The target was methylated-DNA--protein-cysteine methyltransferase from Bacillus, or possibly one domain of it.

Target sequence: MGFYIEMTSPFGQAYIVEENNHITHLLFEKEELKQLQQDGLELRPAETELLKEAKRQLEEYFQGERKTFTLPLRQDGTPFQKKVWEALQSIPYGESRSYLDIACAVGNPKAVRAIGQANKRNALPILIPCHRVIGKNRSLTGYSGNETDKKAVLLDIENIAYKGK

Starting nanobody binder, numbered sequentially rather than by an antibody scheme: QVQLQESGGGLVQPGGSLRLSCAASGTTISDNLLGWYRQAPGKERELVASITKRGITLYAESVEGRFTISRDNVKNTLYLQMNSLKPEDTAMYYCRDYNAGSWGQGTQVTVSS

Computed backbone of the complex, before any changes:
């Protein structure tokens, strides 16, 4: 049994998902929410205390007032993916890292491509700050189309320098 | 107090154009994350467009290529140029300042033959 709450965001309606007292997803398309239900997760709209707090913290982030999150998060993945997501959480607000930096942090400097894949599988963008990893020469490599625009918005919120376009 | 005032709505034929304005007071929009939302009767508010302080724009798929968000930092005003309007664009349009956490009061756009 999972619960979700809606909030407005600069990317459209956002959906925050809770399972077993942990935030498990932050989604920006209703179709993604529907896909979770089709995959067997029973979801109900609810204003649980955790979901209200998650919404409040994300609202404060978009206001430019919050730089860190204090939410219980859970995301399933391989041991390697979990190491990557843990390393992402160590990147301070307003700073960036290269994919090589993260590969070195997880003990496998040859794993740059796999870091990019772990970033794409991150179900908790913003809360686990995959946007703070920037491609070689500070380009937005590894993002495509609408996702590149969303990354640029997050980098602007945090005043992180990057090479445009 | 931050205040956002939308204007420029009205009745227009399909294929027509309108330019919405959102005049801001109590905040300086040059450093803010801003957006336009719309709400049709019986529906939830939905994003139309966002613009960052550096001018990065993001558009809903339904309006991309037809609408343009922009701002004039001297006039402290956010704009939405709406071209090739369709009946589906009929809604109350709201200005949003994310930094201030504020909404405008809205301006009605009606696209009808």
């Amino acid at each position: 049994m999972g619960f979700y709450i809606e909030m407005t965001s600069p990317f459209g309606q956002a959906y925050i998902v809770e399972e077993n007292n942990h935030i498990t997803h932050l989604l920006f398309e209703k179709e993604e929410l529907k896909q979770l239900q089709q995959d067997g997760l029973e979801l109900r709209p609810a204003e649980t205390e955790l979901l209200k707090e998650a919404k409040r913290q994300l609202e404060e982030y978009f206001q430019g007032e919050r730089k860190t999150f204090t939410l219980p998060l859970r995301q399933d993945g391989t041991p390697f993916q979990k190491k990557v997501w843990e390393a992402l959480q160590s990147i301070p607000y307003g700073e960036s890292r290269s994919y090589l930096d993260i590969a070195c942090a997880v003990g496998n400097p040859k794993a740059v491509r796999a870091i990019g894949q772990a970033n794409k599988r991150n179900a908790l963008p913003i809360l686990i700050p995959c946007h703070r990893v920037i491609g070689k020469n500070r380009s937005l490599t590894g993002y495509s189309g609408n996702e590149t625009d969303k990354k640029a918005v997050l980098l602007d919120i945090e005043n992180i320098a990057y090479k445009g376009k | 107090q931050v205040q956002l005032q939308e204007s420029g709505g009205g009745l227009v034929q399909p294929g027509g154009s309108l330019r919405l304005s959102c005049a801001a007071s109590g905040t300086t929009i040059s450093d803010n994350l801003l957006g336009w939302y719309r709400q049709a009767p019986g529906k939830e508010r939905e994003l139309v467009a966002s613009i960052t302080k550096r001018g990065i724009t993001l558009y809903a798929e339904s309006v991309e290529g037809r609408f343009t968000i922009s701002r004039d930092n001297v006039k402290n005003t956010l704009y939405l140029q709406m071209n090739s309007l369709k009946p589906e664009d009929t809604a109350m349009y709201y200005c949003r300042d994310y930094n201030a956490g504020s909404w405008g009061q809205g301006t009605q756009v009606t696209v009808s033959s």

All structures and binding effects were predicted by computation, and none was measured experimentally.

## Mutant 1: G101N

Binder Gly101, in CDR3, only grazed target Gln63. The G101N variant was predicted to gain affinity and became the parent sequence. Asn101 packed and hydrogen-bonded against Gln63, a pairing of amides that glycine could not offer and that may explain the gain. Elsewhere, binder Arg54 gained contact with target Tyr162, while binder Trp103 left target Thr8.

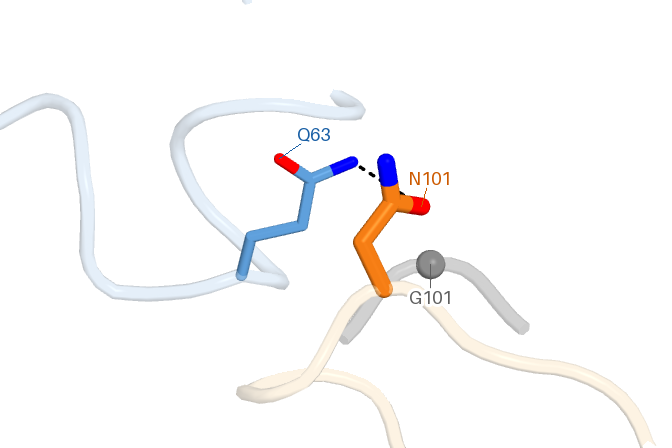
G101N beside Gln63, with the old side chain in gray, the new one in orange and target residues in blue. Throughout, dashed lines are the polar contacts of just the one model drawn; a bond that most other predictions lack is treated as absent in the text.

## Mutant 2: R54N and I56T

In CDR2, binder Arg54 formed a salt bridge with target Asp156, packed on Tyr162 and hydrogen-bonded to the Ile160 backbone. Binder Ile56 lay against target Asp149 and Ala152. With both changes, binding was expected to increase, and this mutant became the parent sequence.

Asn54 hydrogen-bonded to Asp156, while Thr56 retained Ala152 and hydrogen-bonded to Asp156 and Tyr162. A small hydroxyl-bearing residue plausibly suited this acidic helix face, although neither change was isolated. Binder Glu44 also gained a salt bridge with target Lys30, and binder Asn101 lost its hydrogen bond to target Gln63.

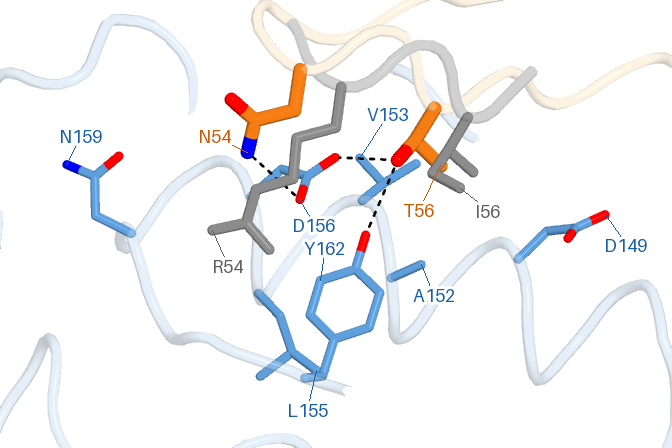
I56T and R54N near target Asp149, Ala152, Asp156 and Tyr162.

## Mutant 3: S50W and N99E

Binder Ser50, in CDR2, touched target Pro10 and hydrogen-bonded to its backbone. Binder Asn99, in CDR3, bonded to the backbone of target Gln63. Per the model, binding after S50W and N99E moved sharply downward, and no reliable docking arrangement emerged. Tryptophan may have been too bulky beside Pro10, and glutamate cannot donate a hydrogen bond as asparagine does; either could have been responsible.

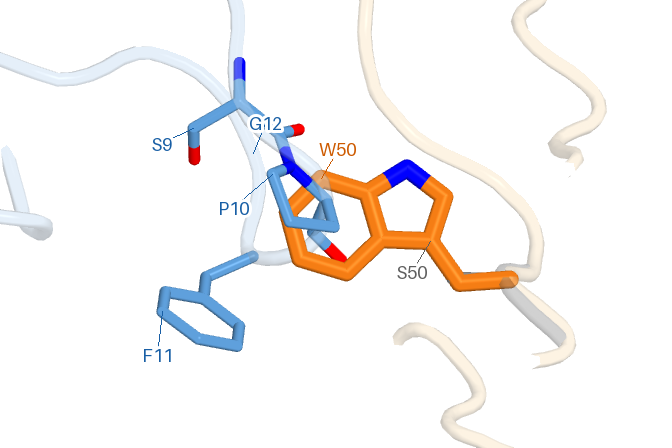
S50W laid onto the parent pose, beside target Ser9, Pro10, Phe11 and Gly12.

## Mutant 4: L58F and Y98K

Binder Leu58, in CDR2, rested on target Phe11, Asp149 and Lys150. Binder Tyr98, in CDR3, lay against target Ser9, Pro10 and Phe62 and hydrogen-bonded to the Ser9 backbone. The double variant was predicted to lose much of its affinity. The complex could not be modelled with confidence. Lysine replaced a ring with a flexible, charged chain at a largely nonpolar patch, though crowding by Phe58 was also possible.

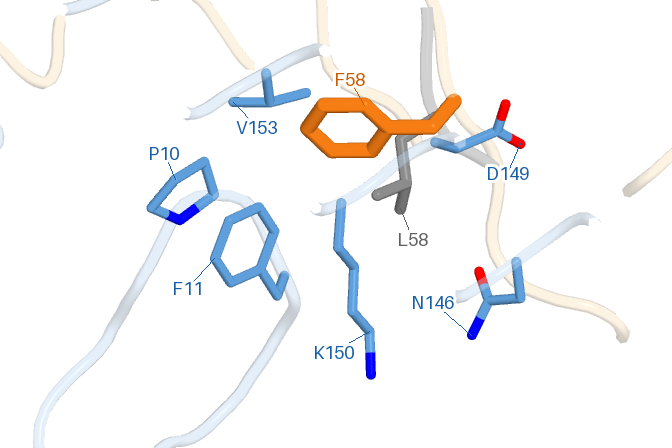
L58F laid onto the parent pose, near target Phe11, Asp149, Lys150 and Val153.

## Mutant 5: L33V and Y98S

Binder Leu33, in CDR1, contacted target Pro10 and Ile157, next to the patch covered by binder Tyr98. Once L33V and Y98S were introduced, binding was expected to fall far below that of the parent sequence. Val33 kept both partners, but Ser98 only skimmed target Pro10, Phe62 and Gln63, making loss of the ring the likelier cause. Binder Ser50 also lost its packing on Pro10 and binder Asn99 its bond to Gln63, while binder Arg96 reached target Thr8.

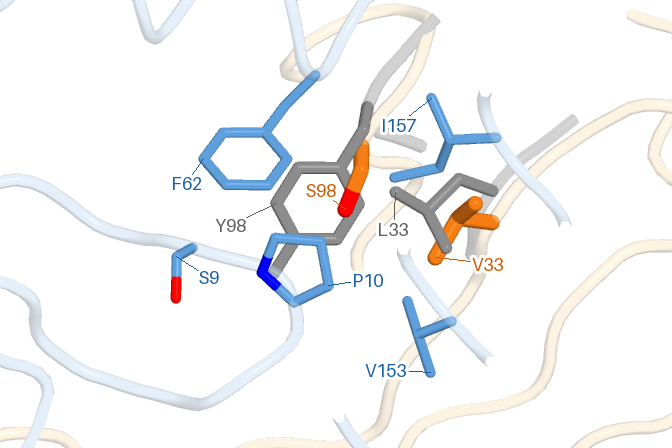
Y98S and L33V near target Ser9, Pro10, Phe62 and Ile157.

## Mutant 6: Y98D

Here only binder Tyr98, which covered target Ser9, Pro10 and Phe62, was changed. In the model, binding after Y98D moved downward. Asp98 made only marginal contact and lacked the bond to the Ser9 backbone, and binder Ser50 no longer packed on Pro10. This single change suggested that a short, charged side chain could not replace an aromatic surface against the proline and phenylalanine rings.

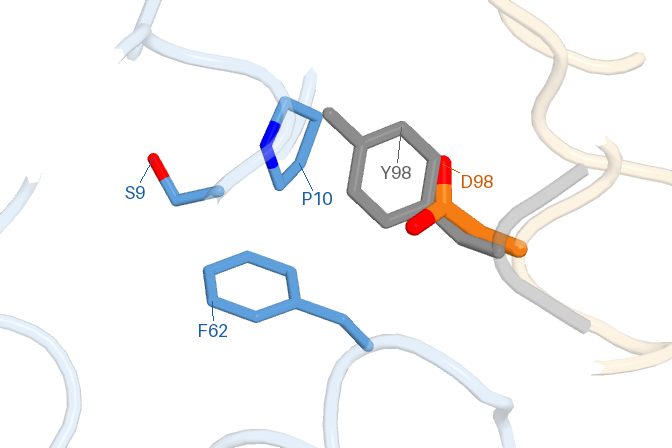
Y98D beside target Ser9, Pro10 and Phe62.

## Mutant 7: T52R and Y59G

In CDR2, binder Thr52 sat against target Val153 and hydrogen-bonded to Asp156, whereas binder Tyr59 scarcely reached target Asn146. The T52R/Y59G variant suffered a large predicted loss of affinity and had no dependable pose. Despite its complementary charge, arginine may not have fitted threonine's space against the helix. Glycine at 59 could also have destabilized the nanobody itself.

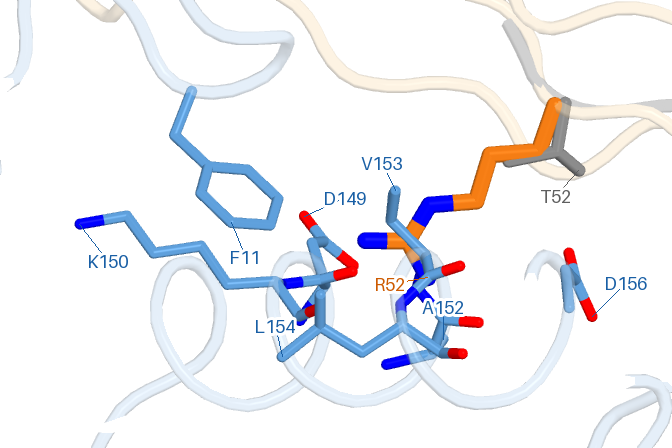
T52R laid onto the parent pose, near target Ala152, Val153 and Asp156.

## Mutant 8: N54R and Y98W

Binder Asn54 hydrogen-bonded to target Asp156, and binder Tyr98 covered target Ser9, Pro10 and Phe62. With N54R and Y98W, binding was expected to increase, and this mutant became the parent sequence.

The restored Arg54 formed a salt bridge with Asp156, hydrogen-bonded to the backbones of target Leu155 and Ile160, and contacted Asn159 and Lys165, bonding to the latter through backbone. Trp98 gave up the Ser9 hydrogen bond but extended the packing to target Thr8. Charge pairing and a broader ring could each have helped, and their effects were not separated. Binder Asn101 regained its bond to target Gln63, while the binder's Glu44 salt bridge and Ser50 packing were lost.

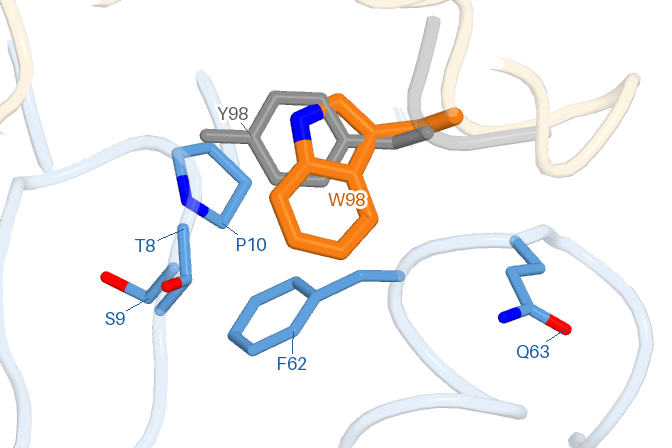
Y98W beside target Thr8, Ser9, Pro10, Phe62 and Gln63.

## Mutant 9: I29V and W98K

Binder Ile29, in CDR1, had no consistent target contact, while binder Trp98 spanned target Thr8, Ser9, Pro10 and Phe62. Computed binding after I29V and W98K moved steeply downward, leaving no trustworthy pose. Because I29V was conservative and outside the contact surface, exchanging the ring for lysine was the more probable cause.

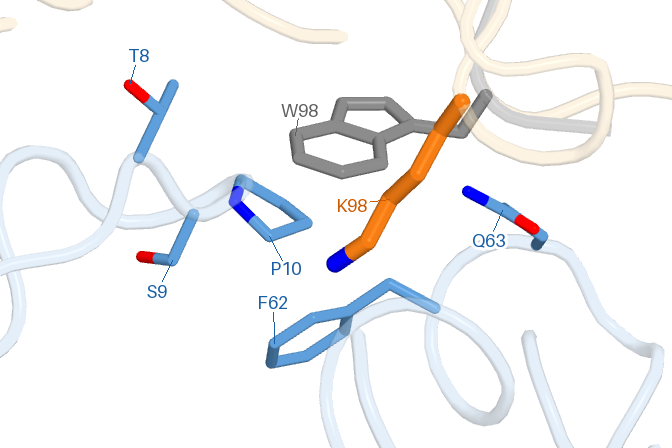
W98K laid onto the parent pose, beside target Thr8, Ser9, Pro10 and Phe62.

## Mutant 10: W98K and N101S

Both changes lay in CDR3, where binder Trp98 covered the patch around target Pro10 and binder Asn101 hydrogen-bonded to target Gln63. The variant was predicted to lose affinity heavily, and its placement on the target was uncertain. Serine could in principle still form a hydrogen bond, so suspicion again fell mainly on Lys98.

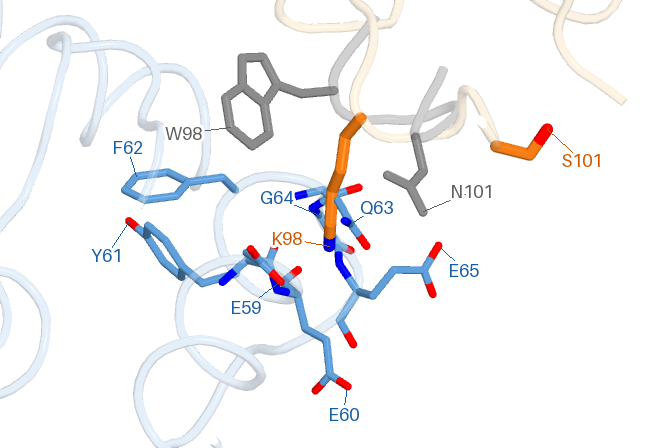
W98K and N101S laid onto the parent pose, near target Phe62, Gln63 and Gly64.

## Mutant 11: T56V and W98K

Binder Thr56 touched target Ala152 and hydrogen-bonded to Asp156 and Tyr162, while binder Trp98 packed on target Pro10 and its neighbours. Once T56V and W98K were combined, binding was expected to decrease greatly. No convincing complex was obtained. Valine lacked threonine's hydroxyl, but any cost was obscured by Lys98, which accompanied a large predicted loss whatever its partner change.

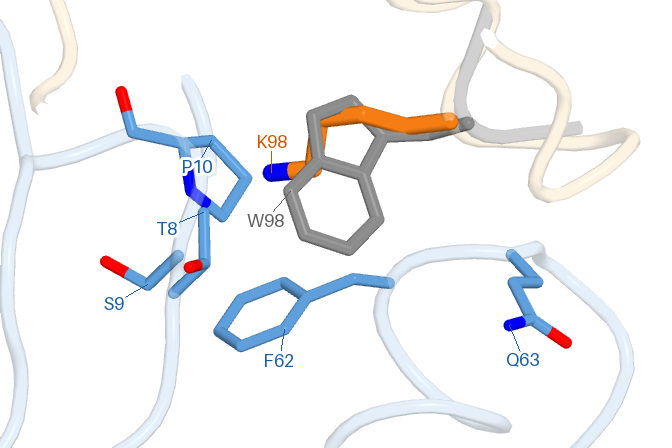
W98K laid onto the parent pose, near target Ser9, Pro10, Phe62 and Gln63.

## Mutant 12: T56Q and L58I

Binder Thr56 bonded to target Asp156 and Tyr162, and binder Leu58 lay on target Phe11, Asp149 and Lys150. Per the model, binding after T56Q and L58I moved neither up nor down appreciably, so the parent sequence was retained. Gln56 bonded instead to Asp149 and packed on target Ala152 and Val153. Ile58 kept leucine's partners and added Val153, while binder Arg54 lost its packing on target Asn159. The new contacts apparently offset those surrendered.

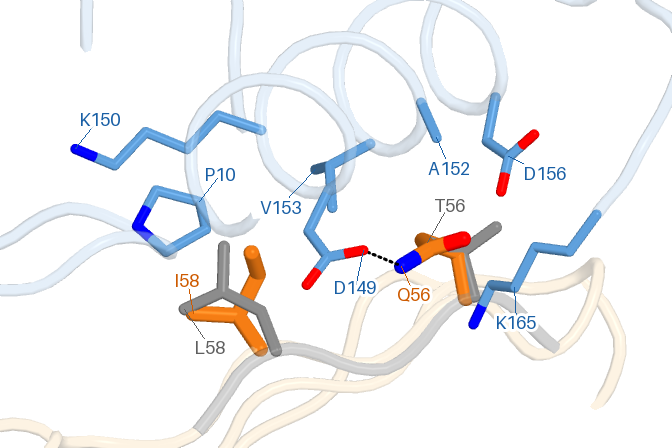
T56Q and L58I near target Asp149, Lys150, Ala152, Val153 and Asp156.

## Mutant 13: T57D and L58I

Binder Thr57, in CDR2, only brushed target Asp149, which neighbouring Leu58 contacted along with target Phe11 and Lys150. The T57D/L58I variant was predicted to keep its affinity and was not carried forward. Asp57 had no steady partner, which probably made its charge tolerable, and Ile58 again reached target Val153. Binder Ser50 regained packing on target Pro10, while binder Arg54 lost its bond to the target Leu155 backbone.

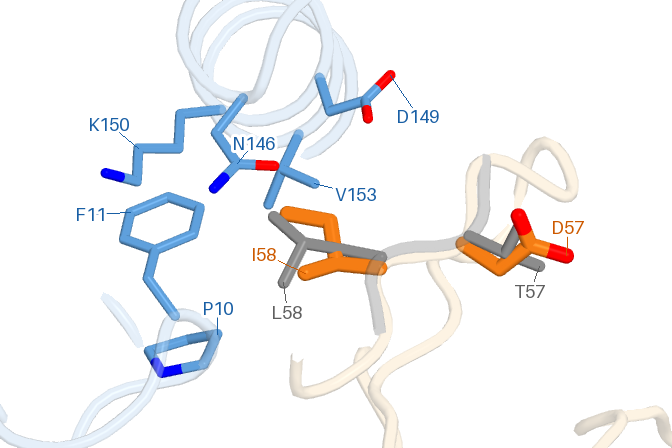
L58I and T57D near target Phe11, Asn146, Asp149, Lys150 and Val153.

## Mutant 14: L33R and T56W

Binder Leu33 lay against target Pro10 and Ile157, and binder Thr56 against target Ala152, Asp156 and Tyr162. With L33R and T56W, binding was expected to drop far below the parent level, and no pose was well supported. Arginine brought charge to a hydrophobic contact, and tryptophan put bulk where a small polar residue had fitted. Either could have disrupted the interface.

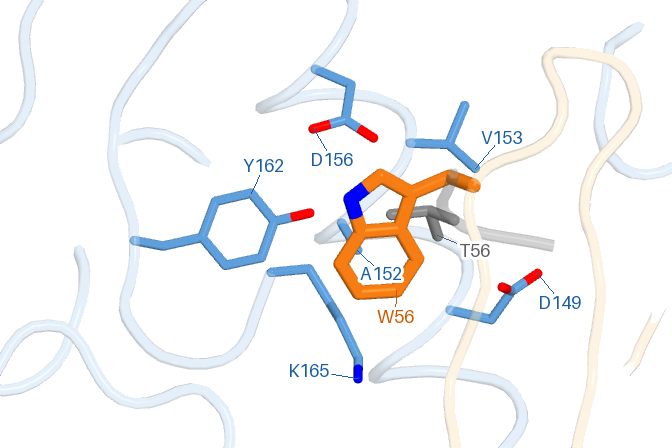
T56W near target Asp149, Ala152, Val153, Asp156 and Tyr162.

## Mutant 15: N101S

Binder Asn101 packed on target Gln63 and hydrogen-bonded to it. Modelled binding after N101S stayed about level, and the parent sequence was kept. Ser101 preserved both interactions, suggesting that either small polar residue sufficed. This also pointed to W98K as the source of the predicted loss in mutant 10.

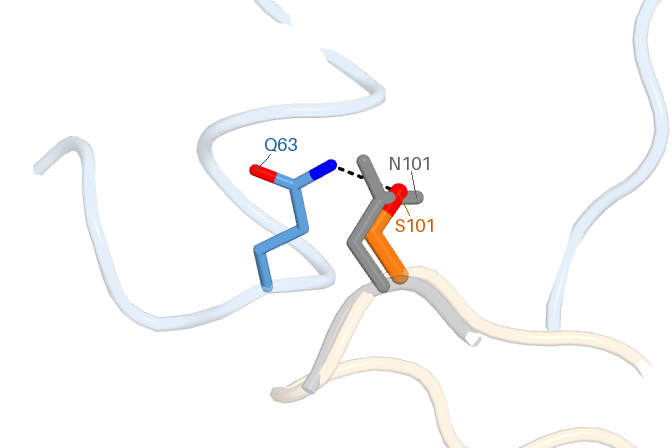
N101S beside target Gln63.

## Mutant 16: L33S and R54N

Binder Leu33 contacted target Pro10 and Ile157, while binder Arg54 paired with target Asp156 and bonded to nearby backbone. The L33S/R54N variant showed a large predicted loss of affinity. Ser33 made no lasting contact, and Asn54 retained only packing and hydrogen bonding with Asp156. Since Asn54 had been accommodated in mutant 2, the missing hydrophobic contact at 33 was probably important, although losing arginine may have contributed.

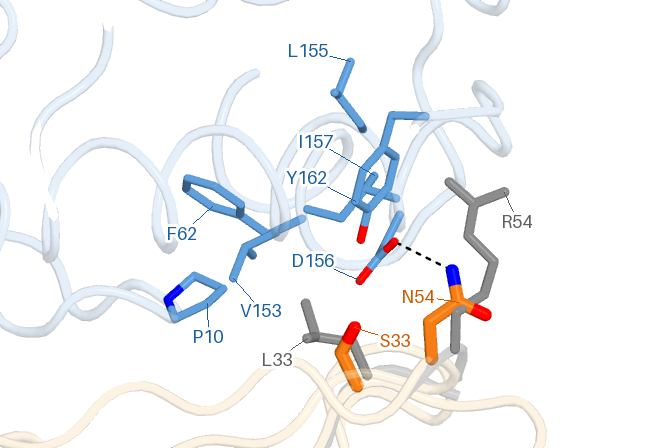
R54N and L33S near target Pro10, Leu155, Asp156 and Ile157.

## Mutant 17: L58I

Binder Leu58, packed on target Phe11, Asp149 and Lys150, was changed alone. With L58I, binding was expected to stay level with the parent sequence, which was retained. Ile58 added target Val153 and binder Ser50 packed on target Pro10, but binder Arg54 lost its bond to the target Leu155 backbone. The two aliphatic isomers appeared interchangeable here.

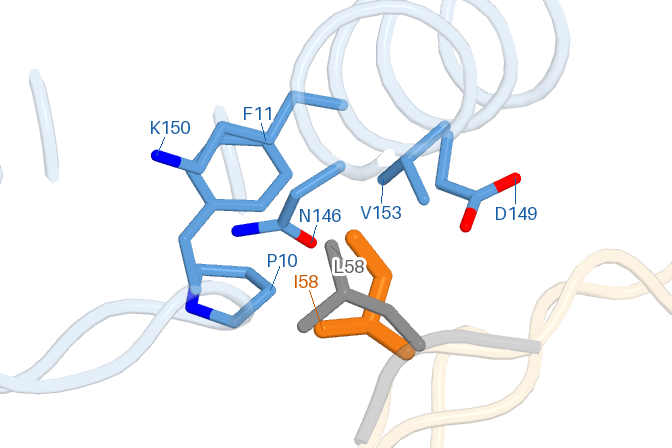
L58I near target Phe11, Asp149, Lys150 and Val153.

## Final design and target preferences

Mutant 8 was the best design overall, with a confidently modelled interface and far stronger predicted binding than the starting nanobody. It carried I56T, Y98W and G101N, with position 54 returned to arginine.

Final sequence: QVQLQESGGGLVQPGGSLRLSCAASGTTISDNLLGWYRQAPGKERELVASITKRGTTLYAESVEGRFTISRDNVKNTLYLQMNSLKPEDTAMYYCRDWNANSWGQGTQVTVSS

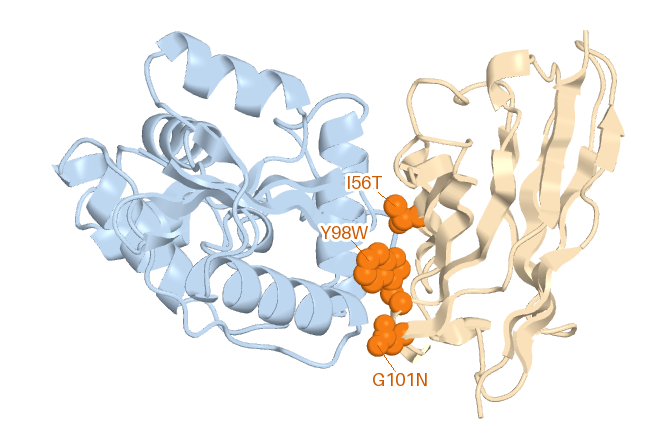
The final complex, with the target in pale blue, the binder in pale orange and side chains differing from the start as orange spheres.

Around target Pro10, the predictions favored a large aromatic residue at binder position 98, reaching to Phe62, and an aliphatic residue at 33 against Ile157. Binder Tyr37, Leu47, Ser50 and Trp103 also contacted the target's Thr8 to Gly12 segment, though none was tested alone.

Along the target helix bearing Asp156, the predictions favored hydrogen-bond donors: binder Thr52, Arg54, and threonine or glutamine at 56, with Lys53 bonding to nearby target Asn159. Leucine or isoleucine suited binder position 58 beside target Phe11, and asparagine or serine suited 101 beside target Gln63.

The predictions argued most clearly against charged or small residues at binder position 98. Serine or arginine at 33, and bulkier residues at 50, 52, 56 or 58, also appeared unfavorable, but that evidence came only from paired changes.